# Reshaping a nanobody interface on YxiS

The nanobody studied here covers a largely helical surface of YxiS, a protein from Jeotgalibacillus. Aliphatic and aromatic side chains lie there among charged and polar ones, with a loop along one edge. All structures and changes in binding described below come from computation, and none has been measured in the laboratory.

Target sequence: MNQKEIEAYIIQKYQEDEQLMVRIFVEWCHENNLDPEKLYQEAYPAQPPNTLLKQLNAEREPFDMTVDAGTLINVLQIFGNDDLAHIVSVYANK

Starting nanobody: QVQLQESGGGLVQAGGSLRLSCAASGSLFRLFSYGWYRQAPGKEREFVAGISSNGGTNYADSVKGRFTISRDNAKNTVYLQMNSLKPEDTAVYYCAVVFVARSVRLGLLVEPATYWGQGTQVTVSS

Predicted structure:
């Protein structure tokens, strides 16, 4: 692949992995009877509504597997979502 | 907590074959991309092979045509079939979960996930 094709592939992979992170978060929230958009607002009260989160919450297709909080927290941290990871840890310990 | 455990390393003669396994704990590894990396003594850890959640594969040039990465979602296991082994393949081989979550200035770099196995030693003798 040439340089432009490599860059396009990496950008696409980043977008896909970001969407996967959001889908894992949404699924965990629903499995625990939590509103993912509300938890996002708790973590980032000065931010506008997250349009990707709103879209993926509305278009949710349930996983055929359970999401554990520890894995979700680690994935959020990989993407730099430390405040949301903290909120997840608080609700997971209730 | 997600953990990775490599196995299948050992001592093999040049030209021989080994199959490495990476067993993953947890229910979500079927959603993730995985990679094999290796580190020879005194060298930096380097990429060997990767496999996406949909089965797409990629390889370092030094191993193309000799190594094959695969996955078994029923067993939550990633494999590296290593054929035509050479002494320069001697290294500790690591399994990892791979995300592209950020880039370094001057270009995008793929950074491996924070989940690494303990590694398995592969030694290829002449």
């Amino acid at each position: 692949m040439n340089q432009k094709e490599i860059e396009a592939y990496i950008i696409q992979k980043y977008q896909e992995d970001e969407q996967l992170m959001v889908r894992i978060f949404v699924e965990w929230c629903h499995e625990n009877n939590l509103d993912p958009e509300k938890l996002y607002q708790e973590a980032y009260p000065a931010q506008p509504p997250n349009t990707l989160l709103k879209q993926l919450n509305a278009e949710r297709e349930p996983f055929d597997m359970t999401v554990d909080a520890g894995t979700l927290i680690n994935v959020l941290q990989i993407f730099g979502n430390d405040d949301l990871a903290h909120i997840v840890s608080v609700y997971a310990n209730k | 907590q997600v953990q990775l455990q490599e196995s299948g390393g050992g001592l093999v003669q040049a030209g021989g074959s080994l199959r490495l396994s990476c067993a993953a704990s947890g229910s979500l590894f079927r959603l993730f991309s995985y990679g094999w990396y290796r580190q020879a003594p005194g060298k930096e850890r380097e990429f060997v092979a990767g496999i996406s959640s949909n089965g797409g594969t990629n390889y370092a040039d030094s191993v193309k045509g000799r190594f094959t990465i695969s996955r078994d979602n029923a067993k939550n296991t990633v494999y590296l079939q290593m054929n035509s082994l050479k002494p320069e393949d001697t290294a500790v081989y690591y399994c990892a979960v791979v995300f592209v979550a950020r880039s370094v200035r001057l270009g995008l770099l793929v950074e491996p996930a924070t989940y690494w196995g303990q590694g398995t030693q592969v030694t290829v003798s002449s």

Residues are numbered sequentially along each chain, without an antibody numbering scheme. The binder's CDR1 faces mainly the target's Leu20, Ile24 and the loop around Met65, while its CDR3 meets the helices bearing Tyr14 and Ile78. Every swap is in the binder, and each variant is built on, and compared with, the best design so far.

## 1. Leu31→Lys/Phe99→His/Val100→Glu

Leu31 lies against the target's Leu20, Phe63 and Met65, and Phe99 against its Asp17, Val75, Ile78 and Phe79. Val100 touches target Lys13 and Tyr14 and makes a backbone hydrogen bond to Asp17.

Computed binding goes down sharply, and the variant cannot be placed reliably on the target. Putting polar or charged groups into largely nonpolar contacts probably costs both packing and hydration.

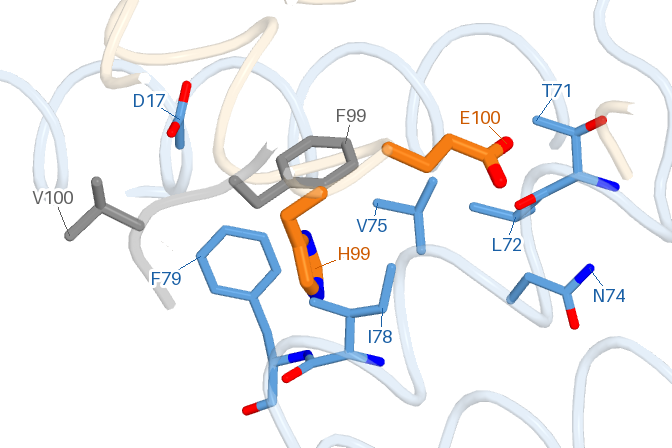
Phe99→His/Val100→Glu laid onto the earlier pose near target Asp17, Val75, Ile78 and Phe79, with old side chains gray, new ones orange and target residues blue. These views use one predicted model apiece and draw its polar contacts as dashes; the text counts only contacts that most of the models share.

## 2. Ser27→Tyr/Val100→Phe

Ser27 hydrogen-bonds to the backbone of target Thr66, and Val100 sits against target Lys13 and Tyr14.

This variant is expected to be a much weaker binder, with no dependable pose. Each swap puts a large ring in place of a compact side chain, so crowding at either site is plausible.

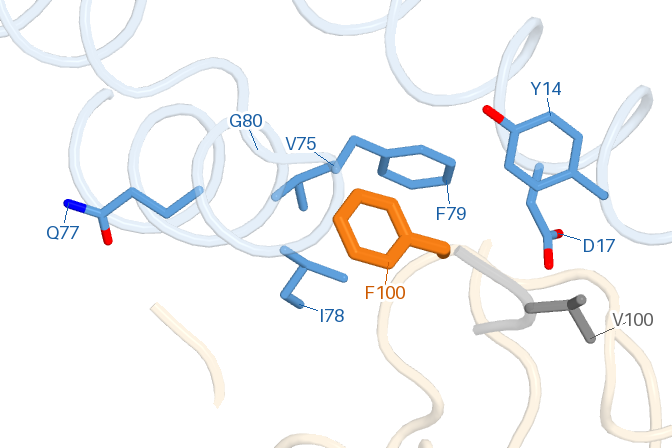
Val100→Phe laid onto the earlier pose, with target Tyr14, Asp17, Ile78 and Phe79.

## 3. Leu28→Trp/Leu31→Ala/Tyr115→Ser

Leu28 contacts the target's Ile24, Met65, Val67 and Thr71, and Leu31 covers the adjacent patch around Leu20. Tyr115 rests on target Asn74 and hydrogen-bonds to it.

The variant comes out far behind in the prediction, and its placement is uncertain. Tryptophan may overfill its site, while alanine and serine leave surface uncovered; the effects cannot be separated.

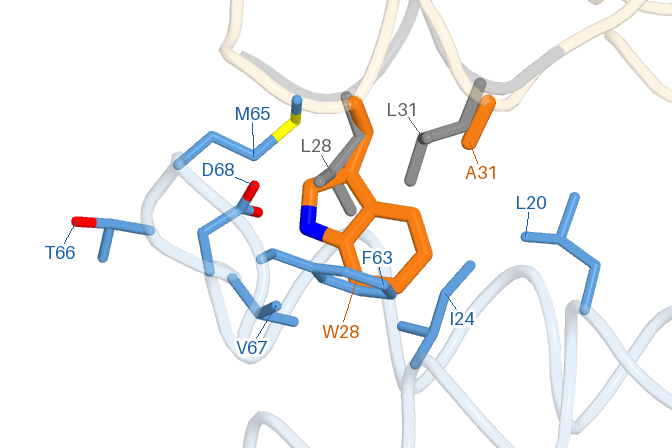
Leu28→Trp/Leu31→Ala laid onto the earlier pose, with target Leu20, Ile24, Phe63, Met65 and Val67.

## 4. Ser27→Pro/Ala101→Gly/Leu108→Thr

Ser27 bonds to the target loop at Thr66, Ala101 nestles against target Ile78 and Phe79, and Leu108 only grazes target Ile10.

Computed binding falls steeply, and no convincing complex emerges. Proline lacks serine's hydroxyl and constrains CDR1, while glycine removes a methyl group and loosens CDR3. Either could disturb the fit.

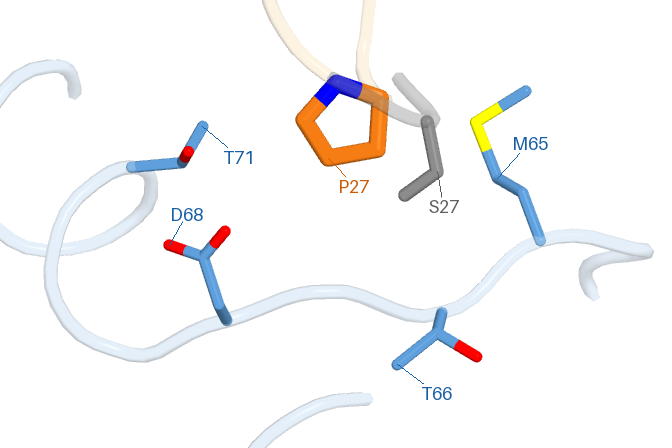
Ser27→Pro beside target Met65, Thr66, Asp68 and Thr71.

## 5. Leu28→Phe/Tyr115→Asn

Leu28 occupies the patch around target Met65 and Val67, and the Tyr115 ring lies over target Asn74.

The variant is expected to be a weaker binder, again without a trustworthy pose. A rigid phenyl ring may fit poorly where leucine sits. Asparagine can still form hydrogen bonds, but offers little of tyrosine's packing surface.

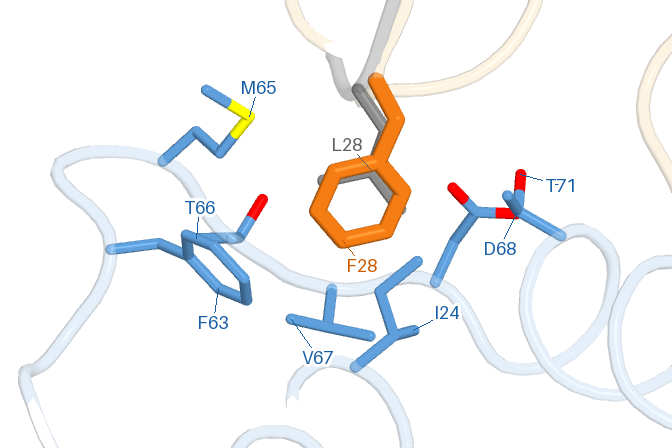
Leu28→Phe among target Ile24, Met65, Val67 and Thr71.

## 6. Arg30→Lys/Pro112→His

Arg30 forms a salt bridge with target Asp64. Pro112, in CDR3, has no lasting contact with the target.

Computed binding goes up substantially, and both swaps are carried forward. Lys30 keeps the salt bridge and also leans on target Met65, while His112 reaches target Ile78. Elsewhere, the binder's Leu109 gains contact with Ile11 and Tyr14, and its Thr114 with Ile78. Removing the proline may let CDR3 settle more fully onto the helices, although lysine could share the credit.

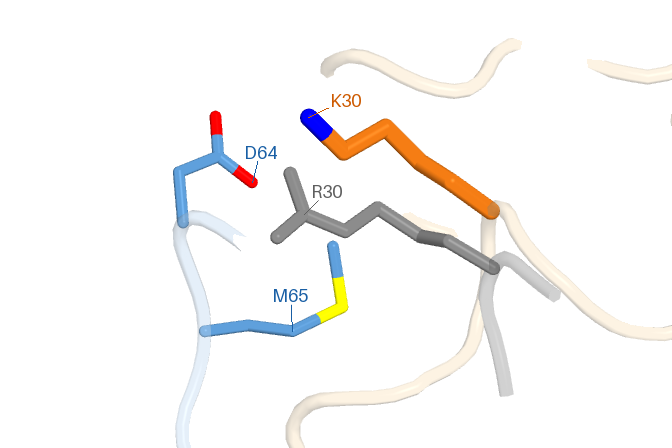
Arg30→Lys beside target Asp64 and Met65.

## 7. Asn54→Ser/Gly55→Asp/Arg102→Pro

Asn54 and Gly55, in CDR2, make no steady contact with the target, and Arg102 just brushes target Tyr14.

Computed binding is essentially unchanged, so the swaps are not kept. Ser54 and Asp55 also stay clear of the interface. Pro102 rests against Tyr14, a common pairing of proline with an aromatic ring, but brings no net gain in this combination.

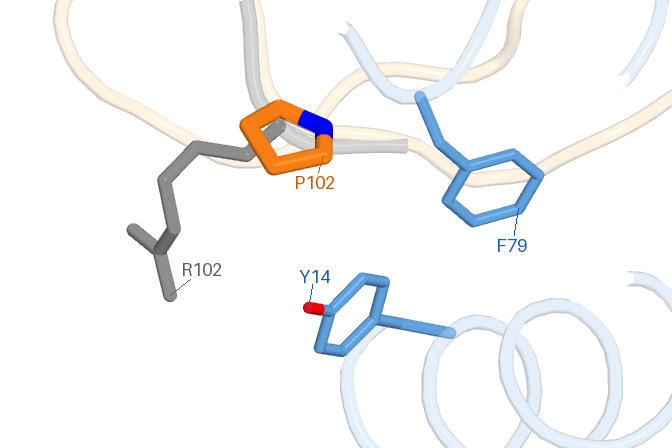
Arg102→Pro with target Tyr14 and Phe79.

## 8. Val98→Glu/Arg102→Pro

Val98 lies at the fringe of target Lys13 and Asp17, and Arg102 at the fringe of Tyr14.

The variant comes out level in the prediction and is set aside. Glu98 makes a backbone hydrogen bond to Lys13, and Pro102 again meets Tyr14. The cost of placing a carboxylate near Asp17 may offset these contacts.

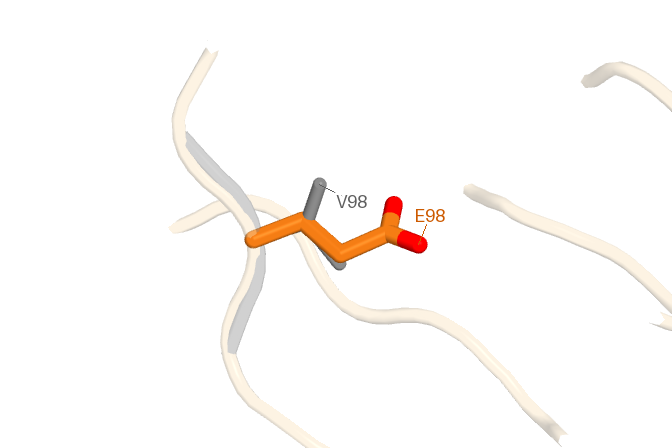
Val98→Glu, with no target residue close enough to be drawn.

## 9. Leu109→Pro/His112→Pro/Thr114→Asn

Leu109 covers the target's Ile10, Ile11 and Tyr14, while His112 and Thr114 both touch its Ile78.

A much weaker binder is expected. All three positions lose steady contact with the target. The binder's Ser27 gains a hydrogen bond to Asp68 and its Phe32 a contact with Val75, evidently without compensating. The prolines probably bend this stretch of CDR3 away from the helices.

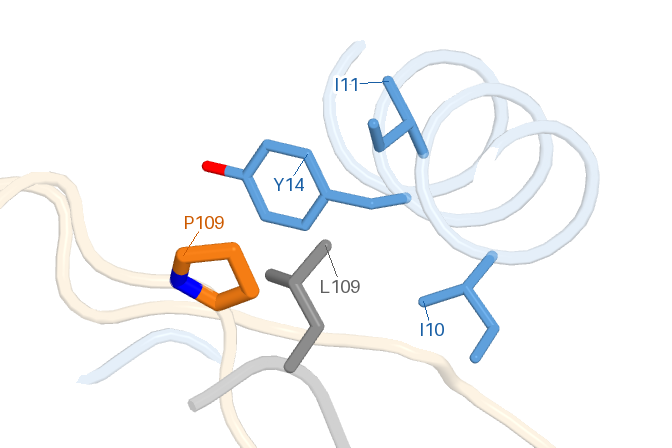
Leu109→Pro with target Ile10, Ile11 and Tyr14.

## 10. Ser27→Arg/Ala101→Leu

Ser27 holds the backbone of target Thr66, and the small Ala101 fits against target Ile78 and Phe79.

The prediction puts this variant far behind, in a different pose. Arg27 has no stable partner, and Leu101 now meets target Tyr14, Met65 and Val67. The original arrangement may lack room for leucine, or may depend on the serine's hydrogen bond.

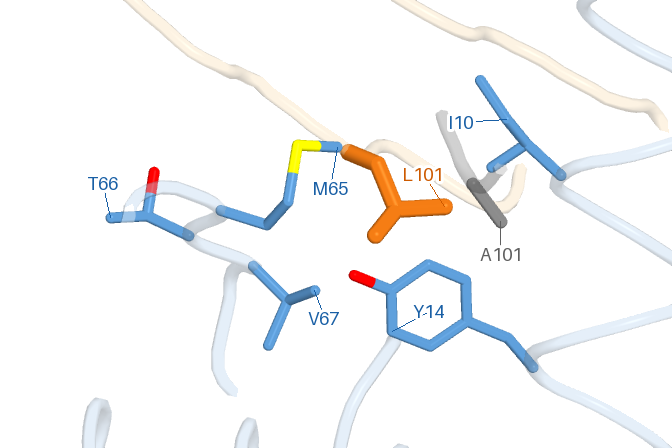
Ala101→Leu with the old binder laid onto the new pose, near target Tyr14, Met65 and Val67.

## 11. Phe32→Ser/Thr114→Asp

Phe32 spans the target's Leu20, Ile24 and Thr71, and Thr114 sits against its Ile78.

Computed binding drops heavily, leaving the pose unresolved. Serine would leave a gap where the ring was, and aspartate brings a charge up to a hydrocarbon side chain. Both are likely to be unfavorable.

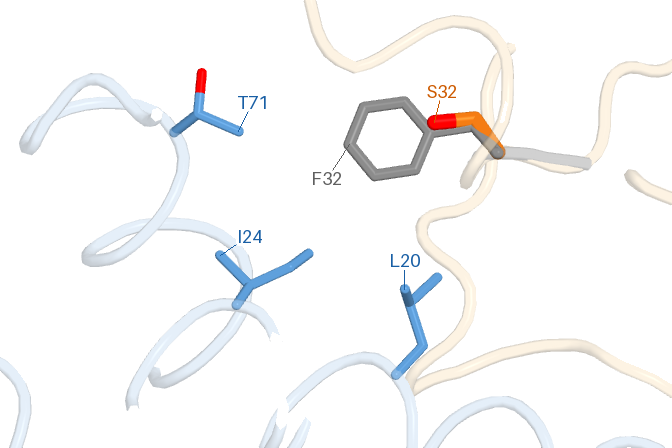
Phe32→Ser laid onto the earlier pose, with target Leu20, Ile24 and Thr71.

## 12. Arg102→Pro/Leu108→Arg

Arg102 makes only glancing contact with target Tyr14, and Leu108 no longer touches the target steadily.

This variant is expected to be a stronger binder and becomes the best design so far. Pro102 lies against Tyr14, while Arg108 finds no regular partner. The same proline gave no net gain in variants 7 and 8, so Arg108 or the combination may matter, but the contacts do not show how.

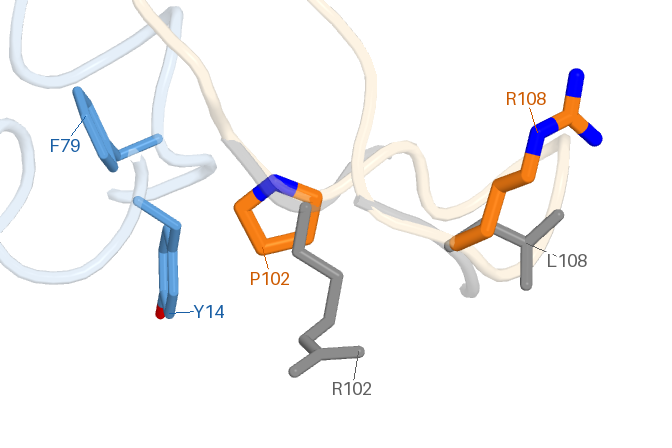
Arg102→Pro/Leu108→Arg, with target Tyr14 and Phe79.

## 13. Leu109→Gly/Tyr115→Leu

Leu109 rests on target Ile10, Ile11 and Tyr14, and Tyr115 both covers and hydrogen-bonds to target Asn74.

The variant comes out well behind in the prediction, with no reliable placement. Glycine removes an entire nonpolar side chain, and leucine may be a poor substitute for the flat ring at position 115.

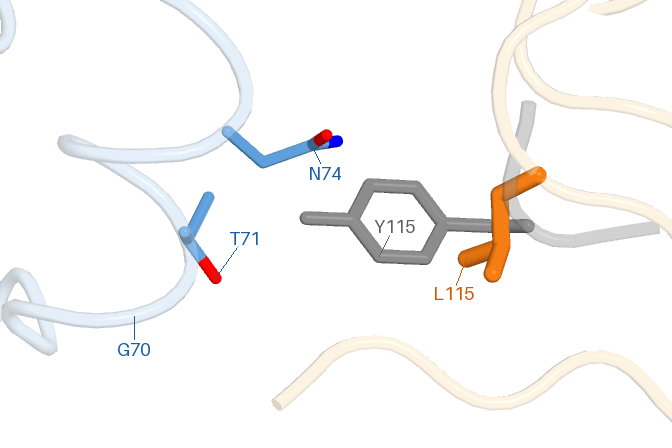
Tyr115→Leu laid onto the earlier pose, with target Gly70, Thr71 and Asn74.

## 14. Leu28→Gln/Val100→Pro

Leu28 contacts target Met65, Val67 and Thr71. Val100 now touches target Ile10 as well as Lys13 and Tyr14, and retains its backbone bond to Asp17.

Computed binding goes far down, and the pose is in doubt. Proline has no backbone NH to donate, which probably breaks the bond to Asp17, and glutamine puts a polar amide on a mostly nonpolar patch.

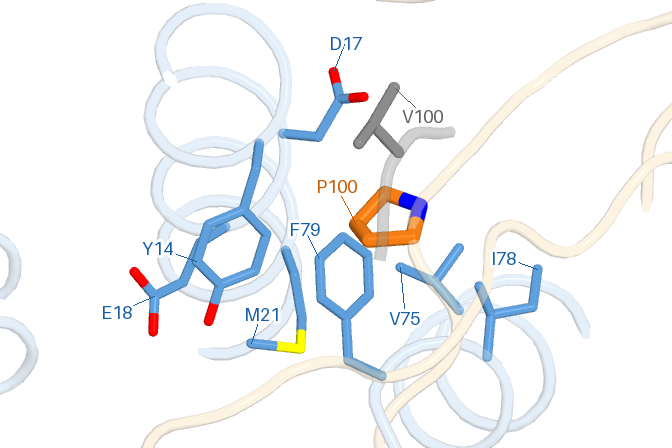
Val100→Pro laid onto the earlier pose, with target Tyr14, Asp17, Ile78 and Phe79.

## 15. Thr114→Asn/Tyr115→Trp

Thr114 touches target Ile78, and Tyr115 is paired with target Asn74.

Predicted binding holds about steady, and the variant is not adopted. Asn114 keeps the Ile78 contact. Trp115 loses the hydrogen bond but lies against both Asn74 and Ile78, and the binder's Leu28 regains contact with Ile24. An aromatic face may matter more at position 115 than a hydroxyl.

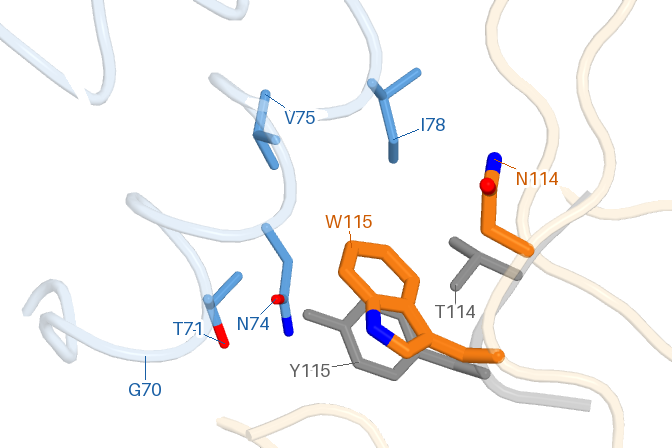
Thr114→Asn/Tyr115→Trp with target Thr71, Asn74, Val75 and Ile78.

## 16. Leu31→Val/Ser52→Thr/Tyr115→Phe

Leu31 contacts target Leu20, Phe63 and Met65, Ser52 has no steady partner, and Tyr115 hydrogen-bonds to target Asn74 while resting on it.

The variant comes out ahead in the prediction, and all three swaps are kept. Val31 retains only Leu20, and Thr52 skims target Tyr9 and Lys13. Phe115 contacts Thr71, Asn74 and Val75, while the binder's Gln1 gains contact with Gly70 and its Val2 touches Thr71 and makes a backbone hydrogen bond to it. Losing the hydroxyl may let the ring and the N-terminus settle closer, though no variant isolates that swap.

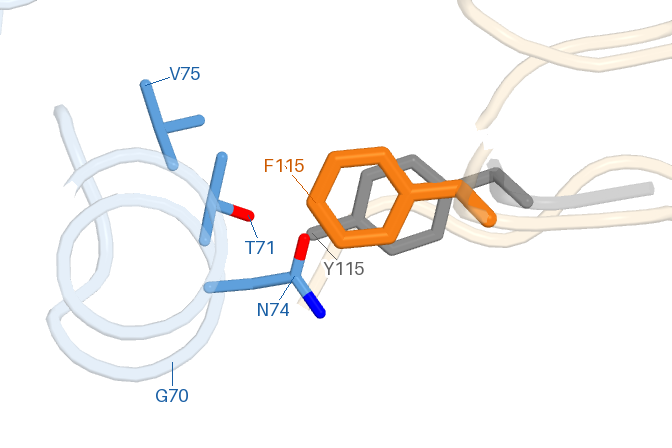
Tyr115→Phe with target Gly70, Thr71, Asn74 and Val75.

## The resulting design

Variant 16 is the best design overall, carrying Arg30→Lys/Leu31→Val/Ser52→Thr/Arg102→Pro/Leu108→Arg/Pro112→His/Tyr115→Phe. Its interface is modelled with confidence, and it is expected to be a much stronger binder than the starting nanobody.

Final sequence: QVQLQESGGGLVQAGGSLRLSCAASGSLFKVFSYGWYRQAPGKEREFVAGITSNGGTNYADSVKGRFTISRDNAKNTVYLQMNSLKPEDTAVYYCAVVFVAPSVRLGRLVEHATFWGQGTQVTVSS

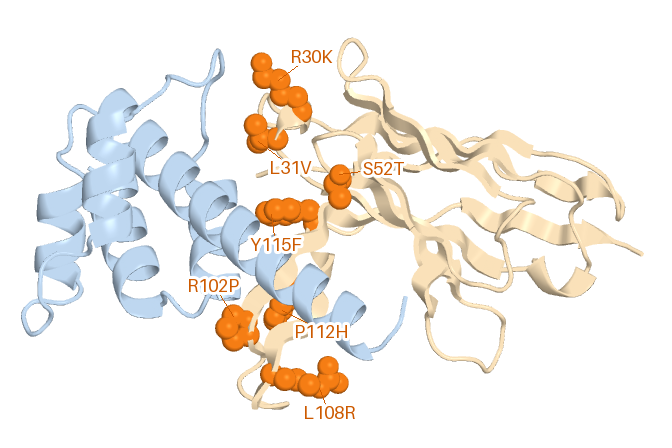
The whole final complex, with the target pale blue, the binder pale orange and side chains that differ from the start as orange spheres.

## What this target wants from a binder

Because the swaps came in groups, preferences at single positions are inferences. The predictions favor close-fitting nonpolar side chains. In CDR1, the binder's Leu28 covers target Met65 and Val67, Phe32 covers Leu20, Ile24 and Thr71, and valine or leucine at position 31 meets Leu20. Small hydroxyl side chains supply hydrogen bonds, from Ser27 to the target's Thr66 backbone and from Ser33 to its Lys13. Lysine accompanies the gain at position 30, but its salt bridge is not among the final contacts.

In CDR3, the predictions favor Phe99 and the small Ala101 against target Ile78 and Phe79, and a compact Val100 whose backbone can bond to Asp17. Leu109 covers the target's Ile10, Ile11 and Tyr14, with Pro102 also on Tyr14, while His112 and an uncharged residue at 114 flank Ile78. Position 115 appears to need an aromatic ring over target Asn74, with no requirement for a hydroxyl.

The predictions disfavor variants that put charge into the nonpolar contacts, add bulk at binder positions 27, 28, 100 or 101, or strip the side chains at 32 and 109. Proline is accommodated at 102, but every variant that introduces it at 27, 100, 109 or 112 is expected to bind far more weakly.